The binder, an antibody Fv, covered a largely helical surface of the cytochrome c biogenesis protein CcdA from an Opitutae bacterium. Glutamates and lysines were scattered among hydrophobic side chains there, with short stretches of loop adjoining the helices. All structures and binding outcomes here were computed, not measured.

Target: MMKRTNKTMVMVGWTTVSSKEDAVKIIEELVQMNLIACGQVSGPIESHYKWDDRVIKDTEWRVTLKYSQNKGPELIQEIMKLHPYEIPQWVSIKAESTEAYSNWVNQ

Starting design: VH: EVKLQESGPSLVKPSQTLSLTCSVTGDYVRFGWWSWIRQFPGNRLEYMGFVQNSGYTNYNPSLKSRISITRDTSKNQYYLDLNSVTTEDTAVYYCANYYPYYWGQGTTVTVSS VL: DIELTQSPATLSVTPGNSVSISCRASQSLIRSSGSSYFFWYQQKSHESPRLLIKYTKILESGIPSRFSGSGSGTDFTLSINSVETEDLAVYFCQQDYDDDYTFGGGTKLEIK

Here is the predicted structure of the unmutated complex.
């Protein structure tokens, strides 16, 4: 039962930061480290969350990363060092992709 | 432009605590990774440790439990405390950041009775 | 701890000639990314170190293109093409493997 192989899967990860400049710096460093194939900055976004029993609204920028699963642990380690937040968001999924794109991401 | 400036005593007696301050301008200590590195007579460099944005610290095992690195984000400063110094702790002490790797000018500390 | 052995300890060179400085690690520095977090610094007399090369081969902004880095695994090289008199300095390698930060012993570049 080998329906999908790792050849057609890519990792997608998300974090957020308080400025576009920080988002760009994180992506540039991660590319230089060879930890991601692609990083994208989107925003501004409006974030709503609870902190100290209050609902907070912030303006943030979303960072979307495409990377190989085997680089995941190292990527997470380095993001935690680079990220400006004390407790940064990190959410990731394993996603289906085309063979060509997955080969490029996983190379 | 990011600037890091060390300050503190230039002379410390053996068995005392060496305390240094790094003052940062052009970046925020509450973000990123902030370290101390020292250079012994004869040019050898030793990485001492860091404090990061989460407050987590990592110390060179050779300095065991006598090192402490702390920060005050309201003053945009971070600090080195090195307990129980000996003459072998005589060195130039640098503050530095990881990203984008700026170094301070260094401060010479002599441990002597 | 990971030891870095730099060689030679001292180099004397006539301006315009090219030199290479070697740094060998006591174990492989290859990470799951395939990258090695390996760095080169220049320290002129009475100055703090200055970053030249990051991640083995990436030239830091503002550093002259006559500097380059190469290597993998355990063997790393800093190359200076057409040395200039302003390159008089001590050069250090540095590695970051699992937060084990170590420096090489330094190479003094002297200008004849």
């Amino acid at each position: 039962m080998m329906k999908r192989t790792n050849k057609t899967m890519v990792m997608v990860g998300w974090t957020t930061v308080s400025s576009k400049e920080d988002a760009v710096k994180i992506i540039e460093e991660l590319v230089q480290m060879n930890l991601i194939a692609c990083g994208q900055v989107s925003g501004p976004i409006e974030s709503h969350y609870k902190w100290d029993d209050r609902v907070i609204k912030d303006t943030e920028w979303r960072v979307t990363l495409k990377y190989s699963q085997n680089k995941g642990p190292e990527l997470i380690q380095e993001i935690m060092k680079l990220h400006p937040y004390e407790i940064p968001q990190w959410v990731s999924i394993k996603a289906e992709s085309t063979e060509a794109y997955s080969n490029w991401v996983n190379q | 432009e990011v600037k890091l400036q060390e300050s503190g005593p230039s002379l410390v007696k053996p068995s005392q605590t060496l305390s240094l301050t790094c003052s940062v301008t052009g970046d925020y200590v509450r973000f990123g990774w902030w370290s101390w590195i020292r250079q012994f007579p004869g040019n050898r460099l030793e990485y001492m440790g860091f404090v990061q944005n989460s407050g987590y610290t990592n110390y060179n095992p050779s300095l065991k439990s006598r090192i402490s690195i702390t920060r005050d984000t309201s003053k945009n400063q971070y600090y080195l405390d090195l307990n129980s110094v000996t003459t072998e702790d005589t060195a130039v002490y640098y503050c530095a950041n990881y990203y984008p790797y700026y170094w301070g000018q260094g401060t010479t500390v002599t441990v002597s009775s | 701890d990971i030891e870095l052995t730099q060689s030679p300890a001292t180099l004397s060179v006539t301006p315009g000639n090219s030199v290479s400085i070697s740094c060998r690690a006591s174990q492989s520095l290859i990470r799951s990314s395939g990258s090695s977090y390996f760095f080169w610094y220049q320290q002129k007399s009475h100055e703090s170190p200055r970053l030249l090369i990051k991640y083995t081969k990436i030239l830091e902004s503002g550093i002259p293109s006559r500097f380059s880095g190469s290597g993998s695994g355990t063997d790393f090289t800093l190359s200076i093409n057409s040395v200039e008199t302003e390159d008089l300095a001590v050069y250090f390698c540095q590695q970051d493997y699992d937060d084990d930060y170590t420096f090489g012993g330094g190479t003094k570049l002297e200008i004849k």

Binder residues are marked HC or LC for heavy or light chain, and unmarked residues belong to the target. Numbering is sequential along each chain. The starting design served as the baseline until a variant outranked it.

## Round 1: HC S54A and LC R31T

HC S54 only grazed E86, whereas LC R31 lay against E74 and formed salt bridges with E74 and E78. Together, the replacements were predicted to diminish binding greatly and were dropped. The variant could not be placed reliably on the target. Losing the arginine's charge is the likelier cause, though neither change was tested alone.

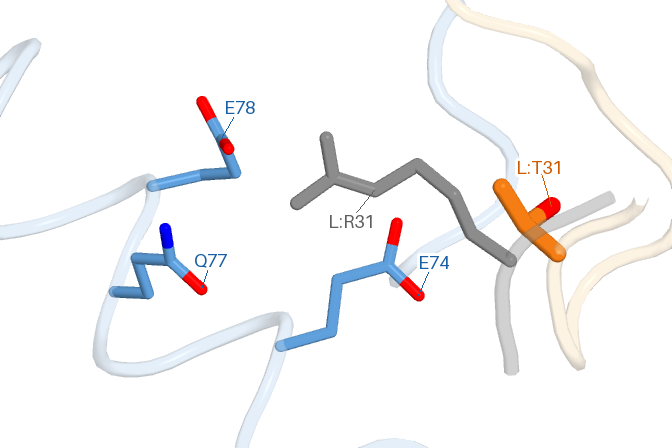
LC R31T is overlaid on the baseline pose near E74, Q77 and E78, with the old side chain gray, the new one orange and target residues blue. Throughout, dashed lines are the polar contacts of just the one model drawn; the text goes by what most predictions agree on, which may be fewer bonds.

## Round 2: HC N53R and LC Y37R

HC N53 hydrogen-bonded to the backbone of H83 and Y85, while LC Y37 rested on M33 and E78 and hydrogen-bonded to E74. The variant ranked far lower, leaving the baseline unchanged. No dependable binding geometry emerged. Despite the glutamates nearby, long, flexible arginines may have been poor substitutes for a short amide and a flat ring.

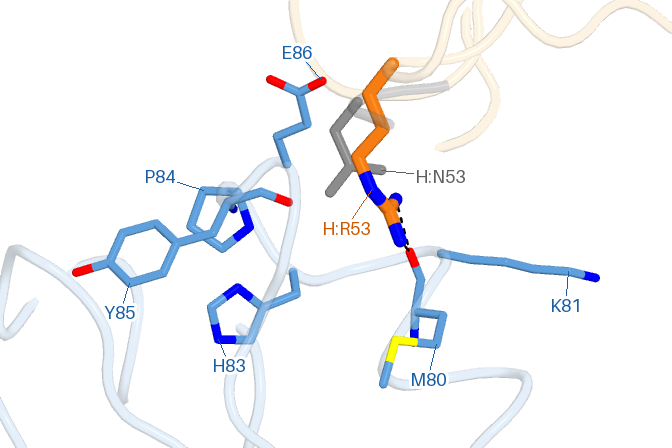
HC N53R is shown with M80, K81, H83, P84, Y85 and E86.

## Round 3: LC R31K/S32R

LC R31 paired with E74 and E78, and LC S32 held E74 through both its backbone and its hydroxyl. Predicted affinity was much lower, and the pair was discarded. With no trustworthy pose, the cause is uncertain, but extra positive charge was evidently not enough. The geometry of the hydrogen bonds around E74 probably mattered too.

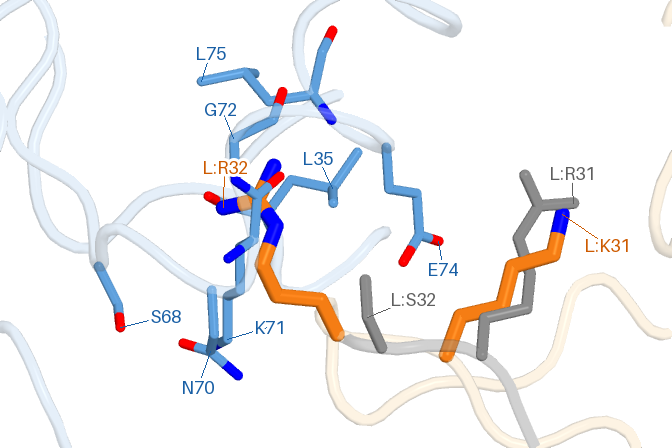
LC R31K/S32R is overlaid on the baseline pose near L35, N70, K71 and E74.

## Round 4: HC W33P

The tryptophan at HC 33, in CDR-H1, leaned on K81. Proline was predicted to boost binding greatly, and this variant became the baseline.

HC P33 kept the K81 contact, and the gains appeared next door. HC G32 formed a backbone-to-backbone hydrogen bond with L82, and HC F31 now reached D22 and I26. Exchanging a bulky indole for a small ring that restricts the backbone probably let the loop settle closer to the helices.

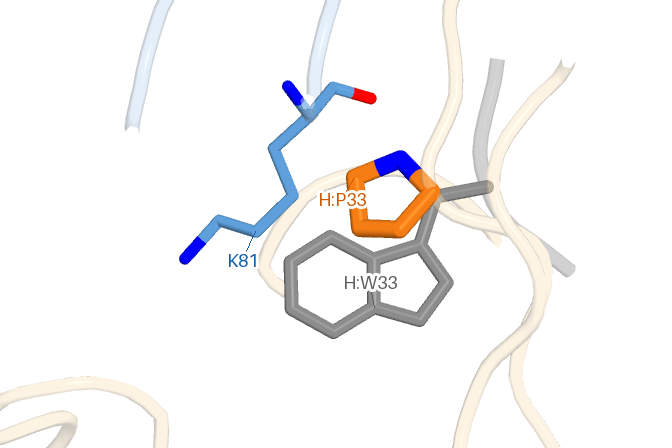
HC W33P is shown beside K81.

## Round 5: LC S32Y

LC S32 made backbone and side-chain hydrogen bonds to E74. Tyrosine ranked lower and was not kept. It merely brushed E74, and LC S33 lost contact with L35, HC Y99 with K81 and LC D98 with Q77. A hydroxyl at the end of a ring presumably sat too far out to do the serine's job.

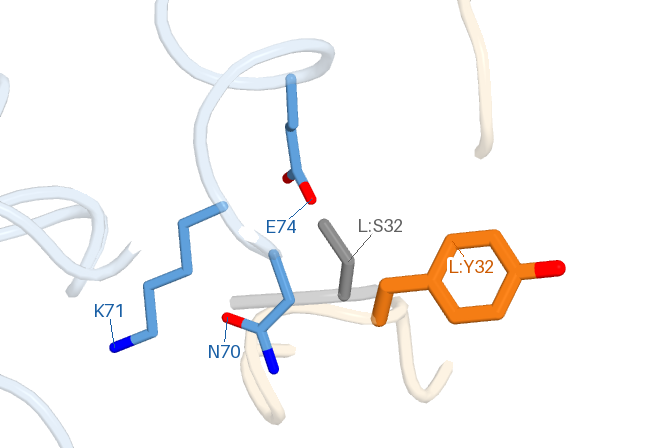
LC S32Y is shown with N70, K71 and E74.

## Round 6: LC S35T

LC S35, in CDR-L1, made only glancing contact with M33 and N34. The replacement was predicted to be harmless but no real help, so serine stayed. Threonine nestled against M33 and hydrogen-bonded to its backbone. The contacts do not explain why these additions brought no benefit.

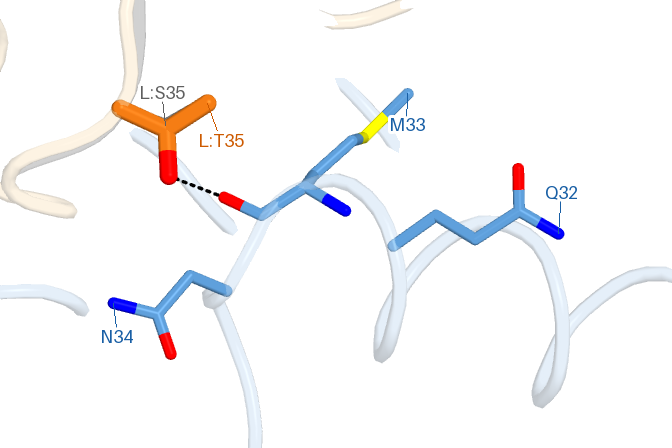
LC S35T is shown with Q32, M33 and N34.

## Round 7: HC S54I and LC S35Y

Both serines were lightly engaged, HC S54 with Y85 and E86, and LC S35 with M33 and N34. This combination ranked far below the baseline and was set aside.

Isoleucine met E86 and tyrosine met N34, but the bond from HC G32 to L82 disappeared, as did the packing of HC F50 on K81 and HC N53 on P84. Added bulk at two peripheral positions may have shifted the heavy chain out of its seat.

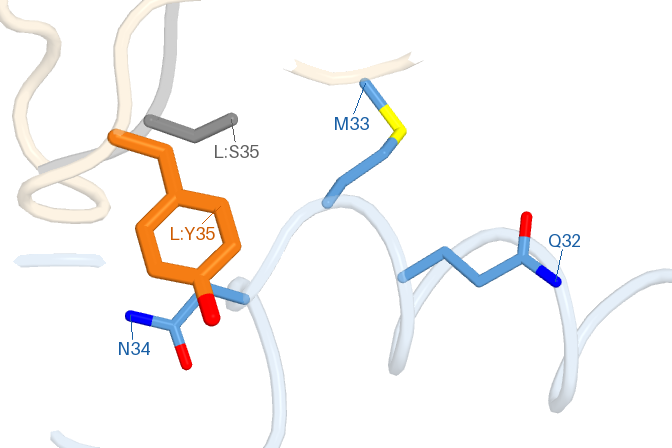
LC S35Y is shown with Q32, M33 and N34.

## Round 8: HC N53Y and LC D96Y

HC N53 bonded to the H83 backbone and touched P84. LC D96, in CDR-L3, formed a salt bridge with K81 but sat near the like-charged E78. The replacements were predicted to be harmful and were not carried forward.

HC Y53 lay on P84 and Y85, while LC Y96 packed against E78 and hydrogen-bonded to it. HC Y99 lost its bond to E78 and its contact with K81, and the LC S33 hydroxyl released E74. The new contacts apparently did not repay the polar interactions given up.

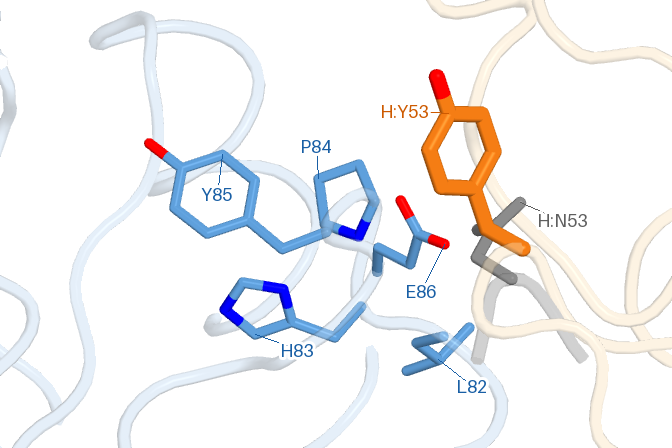
HC N53Y is shown with L82, H83, P84, Y85 and E86.

## Round 9: LC S32G

This replacement removed the side chain of LC S32, which supplied one of that residue's hydrogen bonds to E74. Predicted affinity fell sharply, and serine was retained. The variant had no reliable pose. Since tyrosine had also ranked lower, the position seems to need a short hydroxyl, and glycine may additionally have loosened the loop.

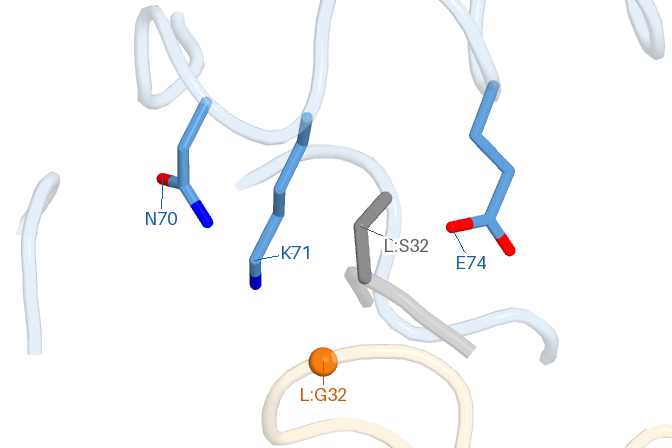
LC S32G is overlaid on the baseline pose near N70, K71 and E74.

## Round 10: LC S33G

LC S33 touched L35, bonded through its backbone to N34 and E74, and offered its hydroxyl to E74. Glycine ranked far lower and was rejected. Of those contacts, only the backbone bond to E74 survived. Farther off, HC F50 left K81 and LC D98 left Q77, suggesting that this serine helped position the whole Fv.

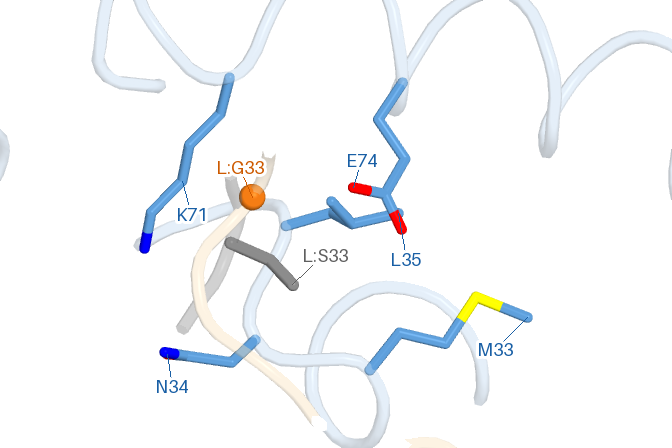
LC S33G is shown with M33, N34, L35, K71 and E74.

## Round 11: LC S33N

The same serine, lodged among N34, L35 and E74, became a somewhat larger polar residue. Asparagine was predicted to diminish binding severely, so the baseline stood. No convincing complex was obtained. An amide can form hydrogen bonds, but its size and geometry probably did not suit this niche.

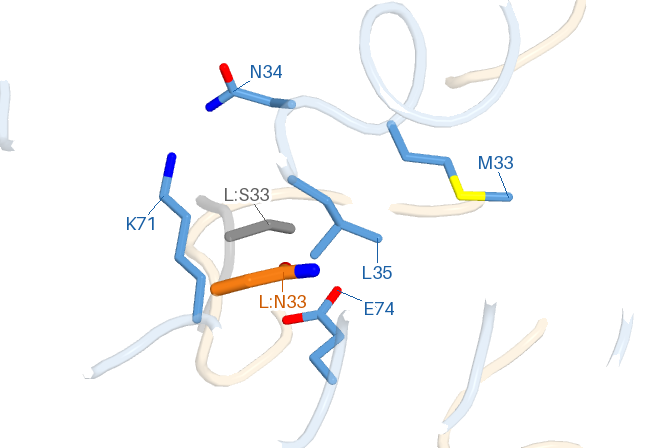
LC S33N is overlaid on the baseline pose near N34, L35, K71 and E74.

## Round 12: HC F31Y and LC Y55V

HC F31 sat against D22, K25, I26, L82 and P84. LC Y55, in CDR-L2, covered E29, Q32 and M33 and hydrogen-bonded to E29. Predicted affinity was far lower, and neither replacement was kept.

HC Y31 gained a hydrogen bond to D22 but left I26, L82 and P84, while LC V55 reached only M33. The HC G32 bond to L82 and the LC R31 salt bridge to E78 also broke. The added hydroxyl may have drawn CDR-H1 off its hydrophobic patch, although valine's shorter reach could matter as much.

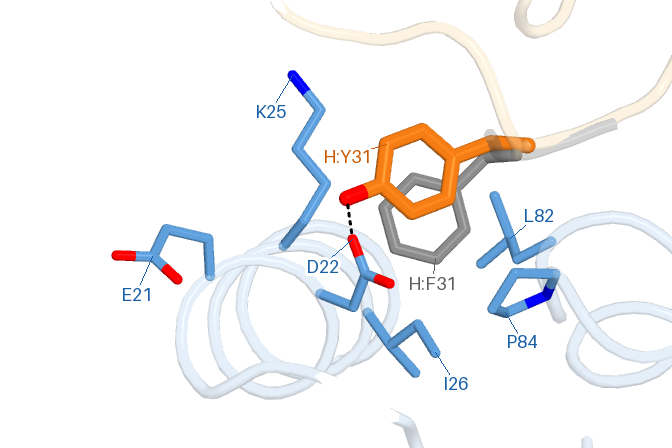
HC F31Y is shown with D22, K25, I26, L82 and P84.

## Round 13: LC S33R

Here a long, positive side chain replaced the serine that touched L35 and bonded to N34 and E74. The change was predicted to be very harmful and was dropped. Its pose could not be assigned with confidence. Taken with glycine and asparagine, the result suggests a snug site fitted to serine's small hydroxyl.

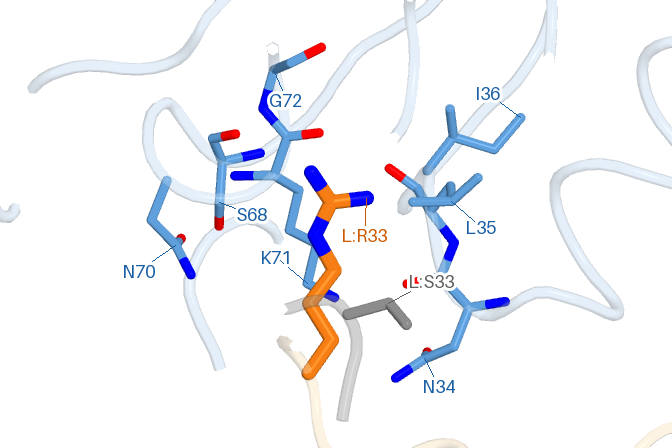
LC S33R is overlaid on the baseline pose near N34, L35, I36, N70 and K71.

## Round 14: LC Y37S/Y55H

These tyrosines both touched M33, with LC Y37 also engaging E74 and E78, and LC Y55 engaging E29 and Q32. The variant ranked lower, so both stayed. LC S37 made no lasting contact, and LC H55 kept Q32 and M33 but lost E29. The LC R31 salt bridge to E78 and the LC S32 backbone bond to E74 went too, so LC Y37 may have braced CDR-L1.

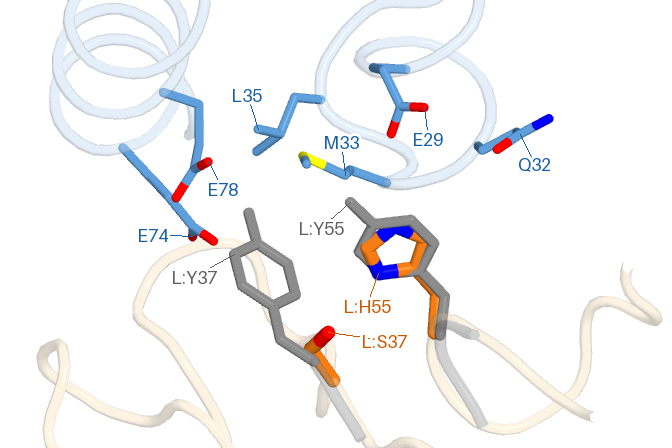
LC Y37S/Y55H is shown with E29, Q32, M33, E74 and E78.

## Round 15: HC F31M/Y98F

HC F31 occupied the patch formed by D22, K25, I26, L82 and P84, while HC Y98, in CDR-H3, just skimmed E29. The pair was predicted to be helpful and became the baseline.

Methionine preserved all those partners, HC F98 packed against K25 and L82, and HC Y28 also reached K25, although LC Y55 let go of E29. A flexible nonpolar chain and a ring without its hydroxyl may have fitted better around L82 and the aliphatic stem of K25. Neither replacement can be credited alone.

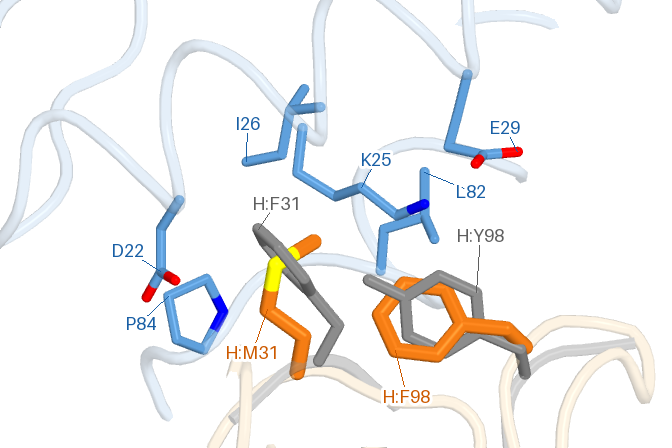
HC F31M/Y98F is shown with D22, K25, I26, E29, L82 and P84.

## The resulting design

The best design carried HC F31M/W33P/Y98F with an unchanged light chain. It ranked far higher than the start, and its interface was confidently predicted.

Final design: VH: EVKLQESGPSLVKPSQTLSLTCSVTGDYVRMGPWSWIRQFPGNRLEYMGFVQNSGYTNYNPSLKSRISITRDTSKNQYYLDLNSVTTEDTAVYYCANFYPYYWGQGTTVTVSS VL: DIELTQSPATLSVTPGNSVSISCRASQSLIRSSGSSYFFWYQQKSHESPRLLIKYTKILESGIPSRFSGSGSGTDFTLSINSVETEDLAVYFCQQDYDDDYTFGGGTKLEIK

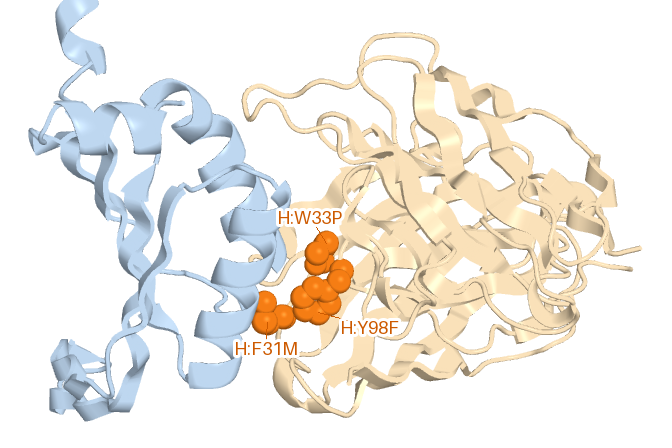
The final complex is shown with the target pale blue, the binder pale orange and the side chains of HC F31M/W33P/Y98F as orange spheres.

## What this target wants

On the heavy chain, the predictions favor close, nonpolar packing around I26, L82 and P84. Proline at HC 33 appears to let the HC G32 backbone bond to L82, and methionine at HC 31 with phenylalanine at HC 98 improves the modelled fit. The amide of HC N53 holds the H83 backbone.

On the light chain, they favor preserving the network around E74 and E78: arginine at LC 31, serines at LC 32 and 33, and tyrosine at LC 37. LC Y55 covers Q32 and M33, while LC D96 and LC D99 pair with K81. The evidence is firmest for the serines, which were replaced singly.

The predictions argue against enlarging or removing either serine's side chain, adding arginines merely because the surface is acidic, or placing bulky residues at HC 54 and LC 35 together. New contacts were generally not favored when they cost the backbone hydrogen bonds to L82 or H83.